# Interface replacements in a nanobody designed against a UspA domain

The starting design was a 113-residue nanobody directed at a UspA domain-containing protein from Jeongeupia. All structures and binding changes described here were computed, not measured.

Target sequence: MTTILVPVDGSRQSMNAVEAALDFADYQPFDRLVLLNVQVPIVRGRSFMTDADVLAIYKAEADRAFEDACKTLEARGVRFEALAQPGPVAETIVRVAGEIGADHIYMGTRGYGAAISAMLGSVAGKVVGLSDLPVTLVN

Starting nanobody: QVQLQESGGGLVQAGGSLRLSCAASGNIFSLSFMGWYRQAPGKEREFVAAIAWDDLTAYADSVKGRFTISRDNAKNTVYLQMNSLKPEDTAVYYCASFNNRYWGQGTQVTVSS

Residues were numbered sequentially along each chain, without an antibody numbering scheme. The nanobody's three binding loops lay across a helical face and a neighboring strand. CDR1 hydrogen-bonded to the backbone of target Ala82 and Ala84, while CDR2 covered target Leu55, Tyr58 and Pro86. In CDR3, Phe98 rested on target Phe66 and Cys70, and Arg101 formed a salt bridge with target Glu74.

Each mutant was made from, and compared with, the current lead, initially this design. All replacements were in the nanobody.

## 1. Phe33Tyr and Ala52Phe

Phe33 in CDR1 had contacted target Tyr58, Lys59, Ala62 and Ala84, and Ala52 in CDR2 had touched target Leu55. The pair was predicted to be harmless but offered no gain, so the lead stood. Tyr33 kept only target Lys59, while Phe52 added target Tyr58, so lost and gained packing may have canceled.

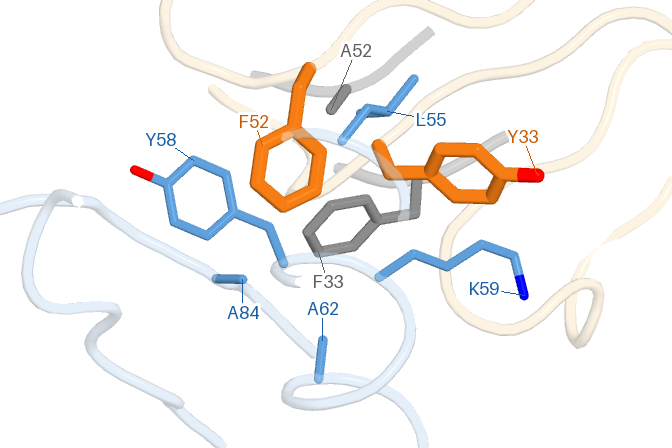
Phe33Tyr and Ala52Phe near target Leu55, Tyr58 and Lys59, with old side chains gray, new ones orange and target residues blue. Dashes in these pictures mark polar contacts in a single prediction; some don't hold up in repeat predictions, and the text doesn't count them.

## 2. Ala52Phe and Asp55Ile

Ala52, beside target Leu55, was replaced along with Asp55, a CDR2 residue with no steady partner. Predicted binding hardly changed, and the starting design was kept. Phe52 reached target Tyr58, Ala84 and Pro86, and Ile55 also met Pro86. However, nanobody Trp53 lost target Gln39, Tyr58 and Ala84, suggesting that the two rings competed for one surface.

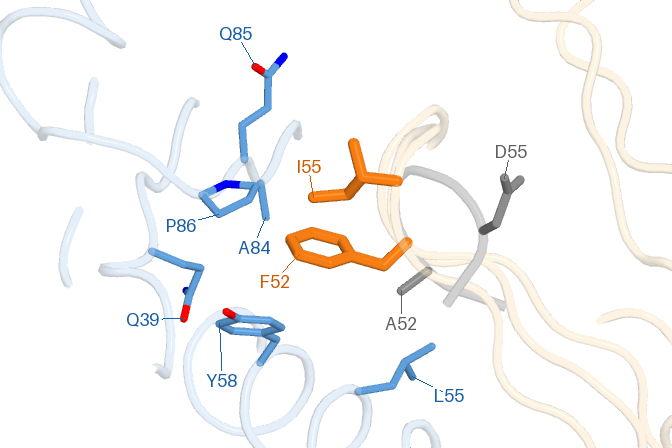
Ala52Phe and Asp55Ile near target Leu55, Tyr58, Ala84 and Pro86.

## 3. Ser32Ile, Leu56Ile and Asn99Lys

Ser32 had hydrogen-bonded to the backbone of target Ala84, Leu56 had lain against target Asp51, Leu55 and Tyr58, and Asn99 had bonded through its backbone to target Asp63. The modelled interaction got weaker, and the mutant was dropped. No reliable pose emerged, so the loss could not be traced to one replacement.

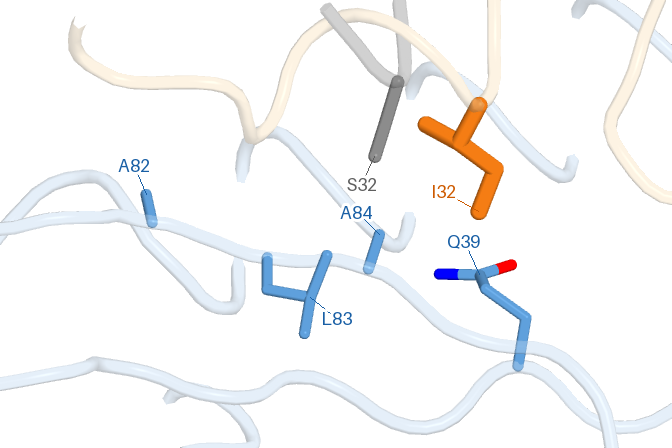
Ser32Ile near target Gln39, Ala82, Leu83 and Ala84.

## 4. Ser32Phe and Leu56Arg

This mutant replaced Ser32, on target Ala84, and Leu56, on target Asp51, Leu55 and Tyr58. It was predicted to improve binding and became the current lead.

Phe32 lay against target Gln39 and Ala84. Arg56 formed a salt bridge with target Asp51 and hydrogen bonds to target Tyr58 and the Ile42 backbone, while nanobody Asp54 gained bonds to target Arg44 and Tyr58. The added ring and polar network probably outweighed the lost serine bond and any repulsion between Arg56 and target Arg44.

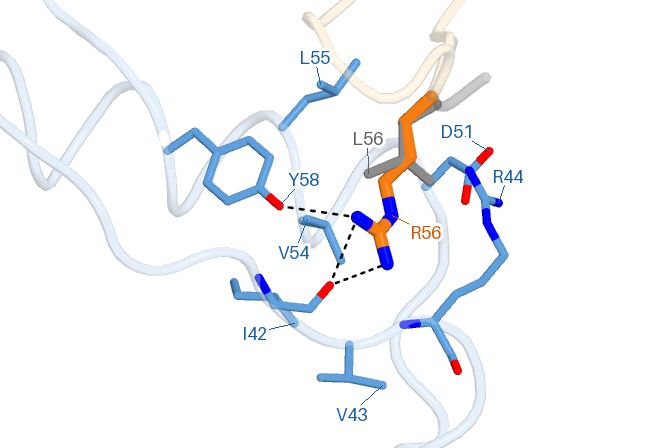
Leu56Arg in superposed models, near target Ile42, Arg44, Asp51 and Tyr58.

## 5. Ala52Met and Asn99Met

In the new lead, Ala52 touched target Tyr58, and Asn99 only grazed target Asp63 and Phe66. The two methionines were predicted to be harmful and were not adopted. The pose shifted, placing Met52 on target Leu55 and Met99 on target Asp63. Nanobody Asp54 lost both hydrogen bonds, which may explain the decline.

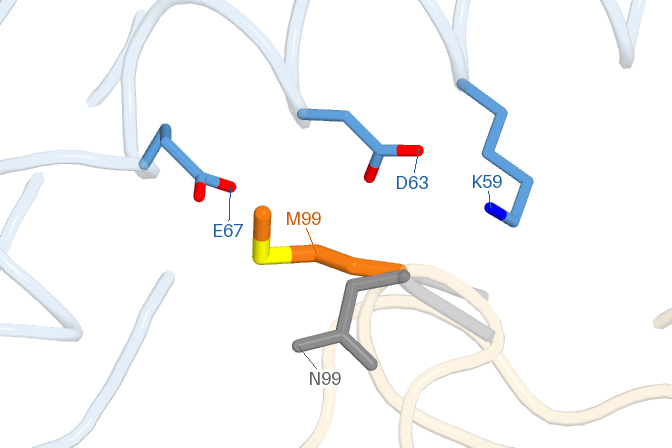
Asn99Met in superposed models, near target Lys59, Asp63 and Glu67.

## 6. Phe29Ser and Ala52Met

Phe29 in CDR1 had no consistent target contact, whereas Ala52 sat against target Tyr58. Predicted binding was greatly impaired, and the lead was retained. The model could not place this mutant with confidence. It shared Met52 with mutant 5, hinting that methionine fitted poorly into this lead's CDR2.

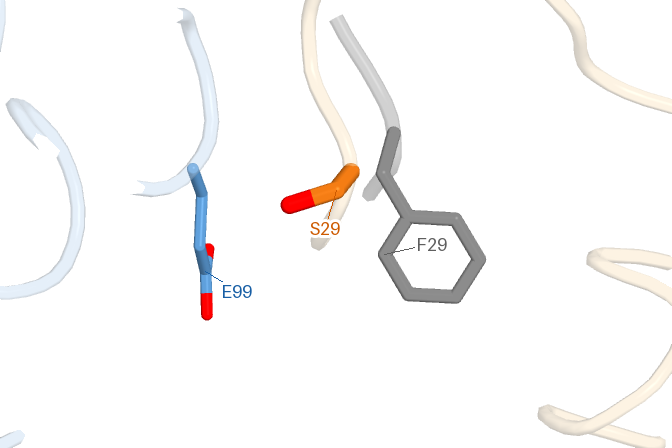
Phe29Ser in superposed models, with target Glu99.

## 7. Leu31Ser and Arg56Leu

Leu31 in CDR1 had no steady partner, while Arg56 bonded to target Ile42, Asp51 and Tyr58. The modelled interaction weakened, so neither replacement was carried forward. Ser31 also lacked a partner, and Leu56 settled against target Asp51, Val54, Leu55 and Tyr58. The arginine's bonds disappeared along with those of nanobody Asp54, a plausible cost in this pose.

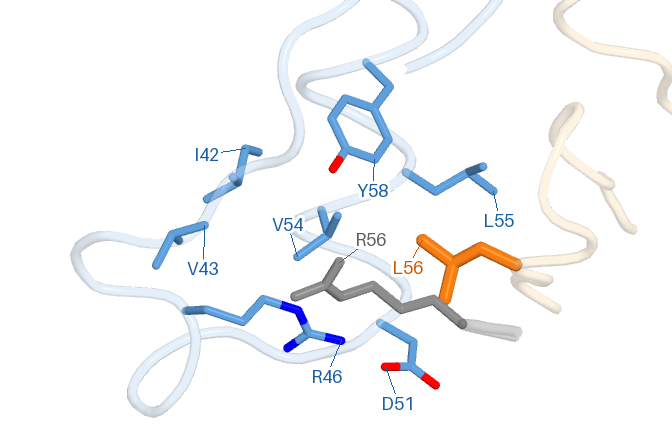
Arg56Leu near target Ile42, Asp51, Val54, Leu55 and Tyr58.

## 8. Phe29Ser and Asn99Met

Phe29 had made no lasting target contact, and Asn99 had only brushed target Asp63 and Phe66. Replacing both was predicted to be helpful, and this mutant took over as the current lead.

Ser29 lightly touched target Gln85, while Met99 packed against target Ala62 and Phe66, a nonpolar patch likely to suit its flexible, hydrophobic chain. Each replacement had fared poorly alongside Ala52Met, strengthening the inference that Met52 had been the obstacle there.

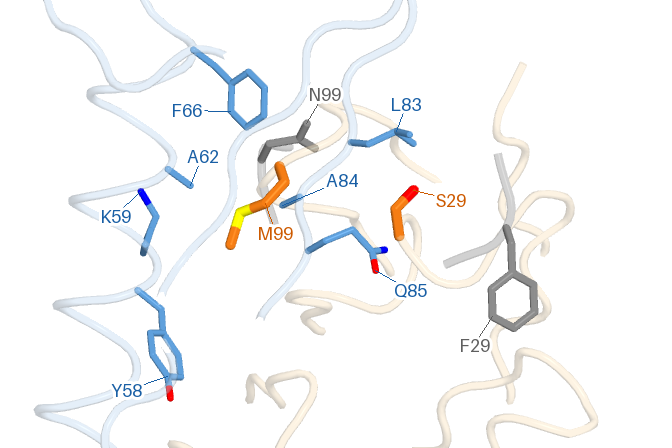
Asn99Met and Phe29Ser near target Ala62, Phe66 and Gln85.

## 9. Ser29Thr and Trp53Leu

Ser29 had skimmed target Gln85, and Trp53 in CDR2 had spanned target Pro41, Tyr58 and Pro86. The modelled interaction became much weaker, and the mutant was discarded. No dependable pose was found. Leucine was probably too small to cover the tryptophan's site, although Thr29 may have contributed.

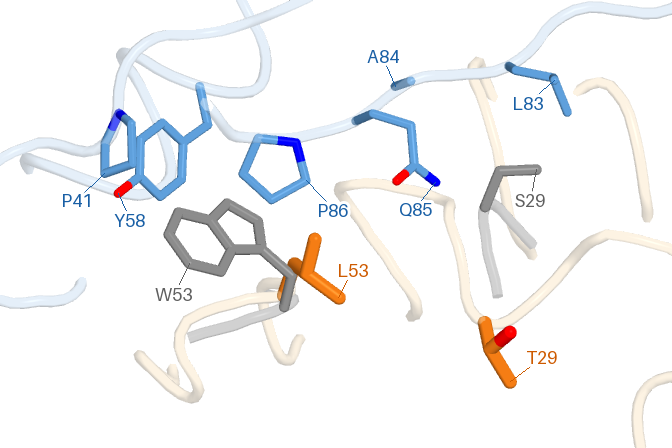
Trp53Leu and Ser29Thr in superposed models, near target Pro41, Tyr58, Gln85 and Pro86.

## 10. Phe32Lys and Arg101Phe

Phe32 had covered target Gln39, Ala84, Gln85 and Pro86, while Arg101 had touched target Cys70 and paired with Glu74. This combination was predicted to be very harmful and was set aside. Its placement was uncertain, but exchanging a packed ring for a charge and removing a salt bridge could each have been costly.

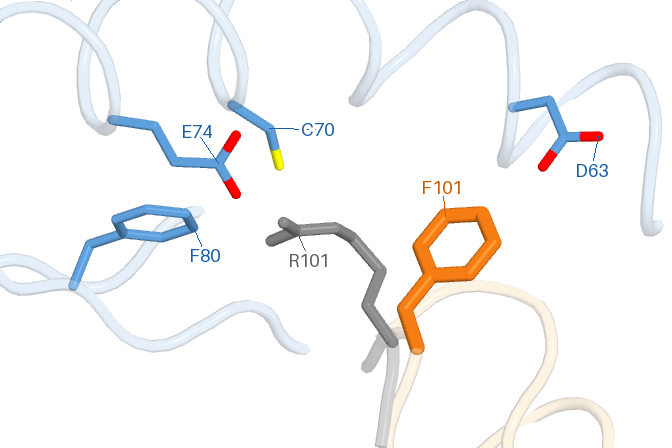
Arg101Phe in superposed models, near target Cys70, Glu74 and Phe80.

## 11. Phe32Gly and Asp54Leu

Phe32, on the target strand around Ala84, was replaced together with Asp54, which had hydrogen-bonded to target Arg44 and Tyr58. The change was predicted to impair binding, leaving the lead in place. The nanobody adopted a different pose, with Gly32 making no steady contact and Leu54 touching target Gln85. Losing both ring packing and polar bonds likely undermined the earlier arrangement.

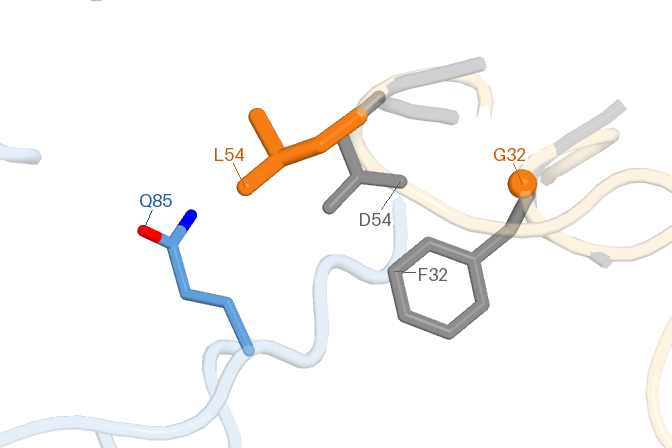
Phe32Gly and Asp54Leu in superposed models, with target Gln85.

## 12. Phe32His and Ala50Thr

Phe32 had rested on target Gln39 and Ala84 to Pro86, and Ala50 in CDR2 had just reached target Leu55. Modelled binding fell sharply, and the mutant was not kept. In a shifted pose, His32 touched only target Leu83 and Thr50 still grazed target Leu55. Nanobody Ala52 and Trp53 both lost target Tyr58. The smaller, more polar histidine may have held the strand less well.

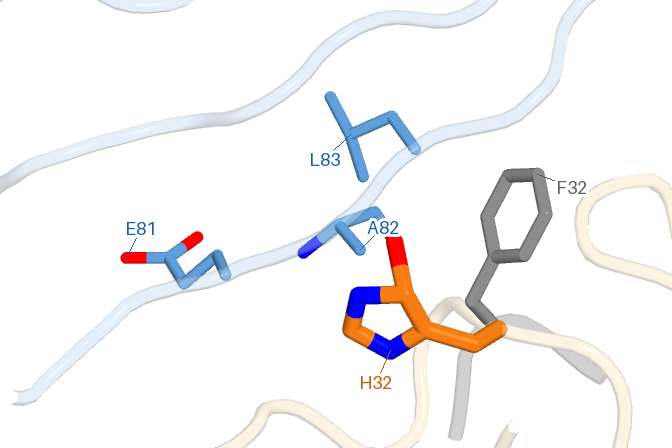
Phe32His in superposed models, near target Glu81, Ala82 and Leu83.

## 13. Thr57Asn and Arg101Asn

Thr57 in CDR2 had lightly touched target Asp51, Ala52 and Leu55, and Arg101 had paired with target Glu74. The asparagines were predicted to impair binding severely, so the lead was unchanged. No trustworthy pose resulted. Short, neutral Asn101 could not form the salt bridge, which seemed the likelier cause.

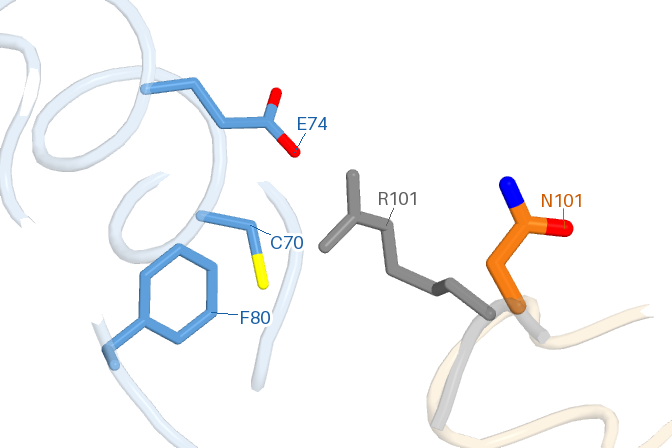
Arg101Asn in superposed models, near target Cys70, Glu74 and Phe80.

## 14. Ala52Met, Arg56Leu and Thr57Arg

Ala52 had contacted target Leu55 and Tyr58, Arg56 had bonded to target Ile42, Asp51 and Tyr58, and Thr57 had grazed the helix around target Ala52. The modelled interaction got stronger, making this mutant the current lead.

The pose shifted. Met52 covered target Leu55, Tyr58 and Lys59, Leu56 packed on target Asp51, Val54, Leu55 and Tyr58, and Arg57 remained peripheral. In CDR1, Phe32 left target Gln39, Gln85 and Pro86, but Asn27 and Ser29 gained hydrogen bonds to the target's Phe80 backbone and Glu81, respectively. Met52 and Leu56 had appeared separately in weaker mutants, so their value probably depended on this combination and the repositioning.

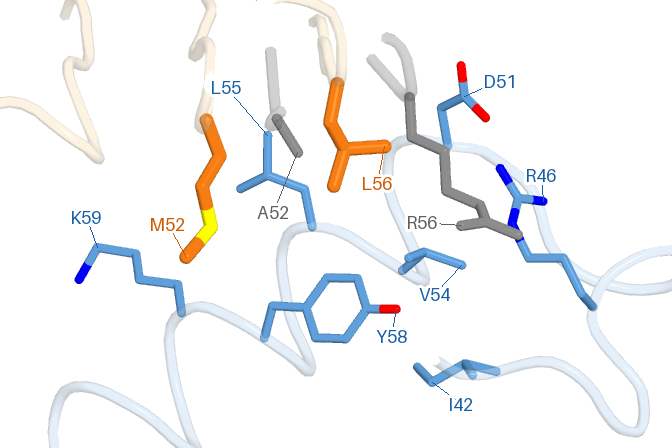
Arg56Leu and Ala52Met near target Asp51, Val54, Leu55, Tyr58 and Lys59.

## 15. Met52Phe and Arg101Asp

Met52 had lain across target Leu55, Tyr58 and Lys59, and Arg101 had paired with target Glu74. A large loss of binding was predicted, and the lead stood. Phe52 added target Gln39 and Ala84, but Asp101 found no steady partner, and nanobody Asn27 and Ser29 lost their hydrogen bonds. Because Phe52 had been tolerated earlier, the charge reversal near target Glu74 was the stronger suspect.

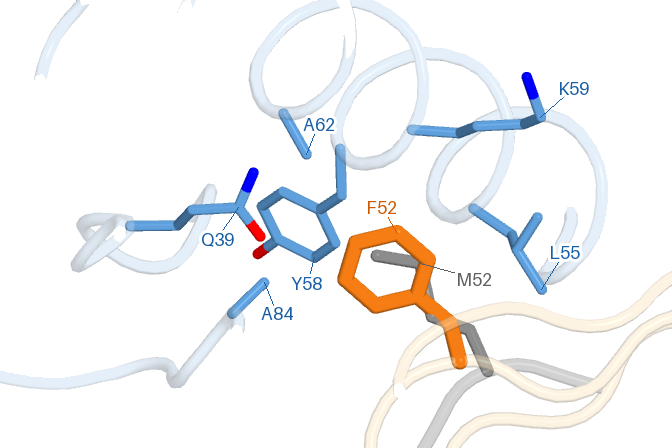
Met52Phe near target Gln39, Leu55, Tyr58, Lys59 and Ala84.

## 16. Ala50Gly and Leu56Ile

Ala50 had packed against target Leu55, and Leu56 against target Asp51, Val54, Leu55 and Tyr58. These replacements were predicted to be strongly harmful and were dropped. Ile56 kept the same partners and Gly50 retained slight contact, so local packing explained little. A looser or reshaped CDR2 may have altered the fit, since nanobody Asn27, Ser29 and Ser30 each lost a hydrogen bond.

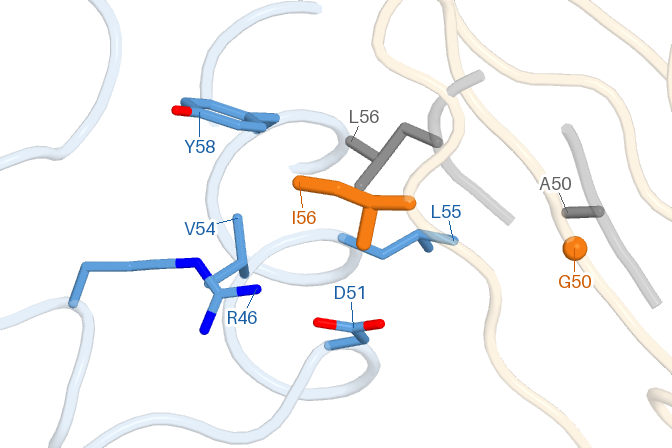
Leu56Ile and Ala50Gly near target Asp51, Val54, Leu55 and Tyr58.

## 17. Met52Val and Arg57Tyr

Met52 had spanned target Leu55, Tyr58 and Lys59, while Arg57 had only brushed target Asp51, Ala52 and Leu55. The modelled interaction weakened markedly, and the lead was kept. Val52 reached only target Leu55, Tyr57 stayed marginal, and nanobody Ser29 and Ser30 each lost a hydrogen bond. This pose may have needed the longer reach of methionine.

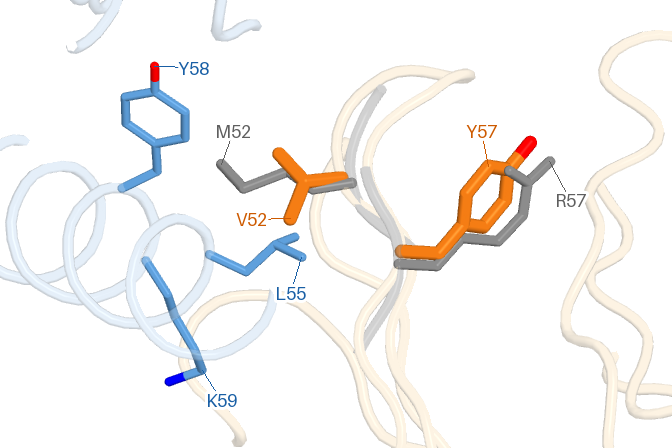
Met52Val and Arg57Tyr near target Leu55, Tyr58 and Lys59.

## The best design

Mutant 14 was best overall, with a confidently modelled interface and far stronger predicted binding than the start. It carried Phe29Ser, Ser32Phe, Ala52Met, Thr57Arg and Asn99Met, with position 56 back at leucine.

Final nanobody: QVQLQESGGGLVQAGGSLRLSCAASGNISSLFFMGWYRQAPGKEREFVAAIMWDDLRAYADSVKGRFTISRDNAKNTVYLQMNSLKPEDTAVYYCASFMNRYWGQGTQVTVSS

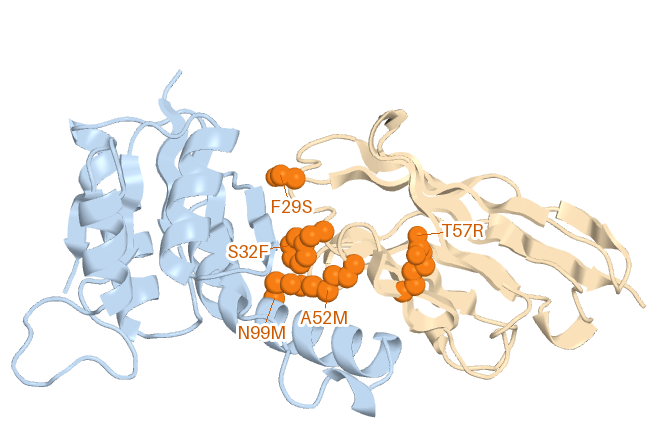
The final complex, with the target pale blue, the nanobody pale orange and side chains differing from the start as orange spheres.

## What the predictions favored

Because replacements were always combined, individual preferences remained inferences. Along the target strand, the predictions favored small polar residues at nanobody positions 27, 29 and 30, bonding to target Phe80, Glu81 and Ala82. They also favored large aromatic side chains: Phe32 over target Phe66 and Ala82 to Ala84, and Trp53 between target Tyr58 and Pro86.

On the helical face, they favored hydrophobic cover, with nanobody Phe33, Ala50, Met52 and Leu56 around target Leu55, and Phe98 and Met99 on target Phe66. Position 56 depended on context, since arginine pairing with target Asp51 had suited an earlier pose. Every lead kept positively charged Arg101 opposite target Glu74.

The predictions argued against removing or reversing that charge, shrinking Trp53, or trading Phe32 for a small or polar residue. In the final pose, they also disfavored mutants with glycine at nanobody position 50 or β-branched side chains at 52 or 56, all of which lost CDR1 hydrogen bonds to the target strand.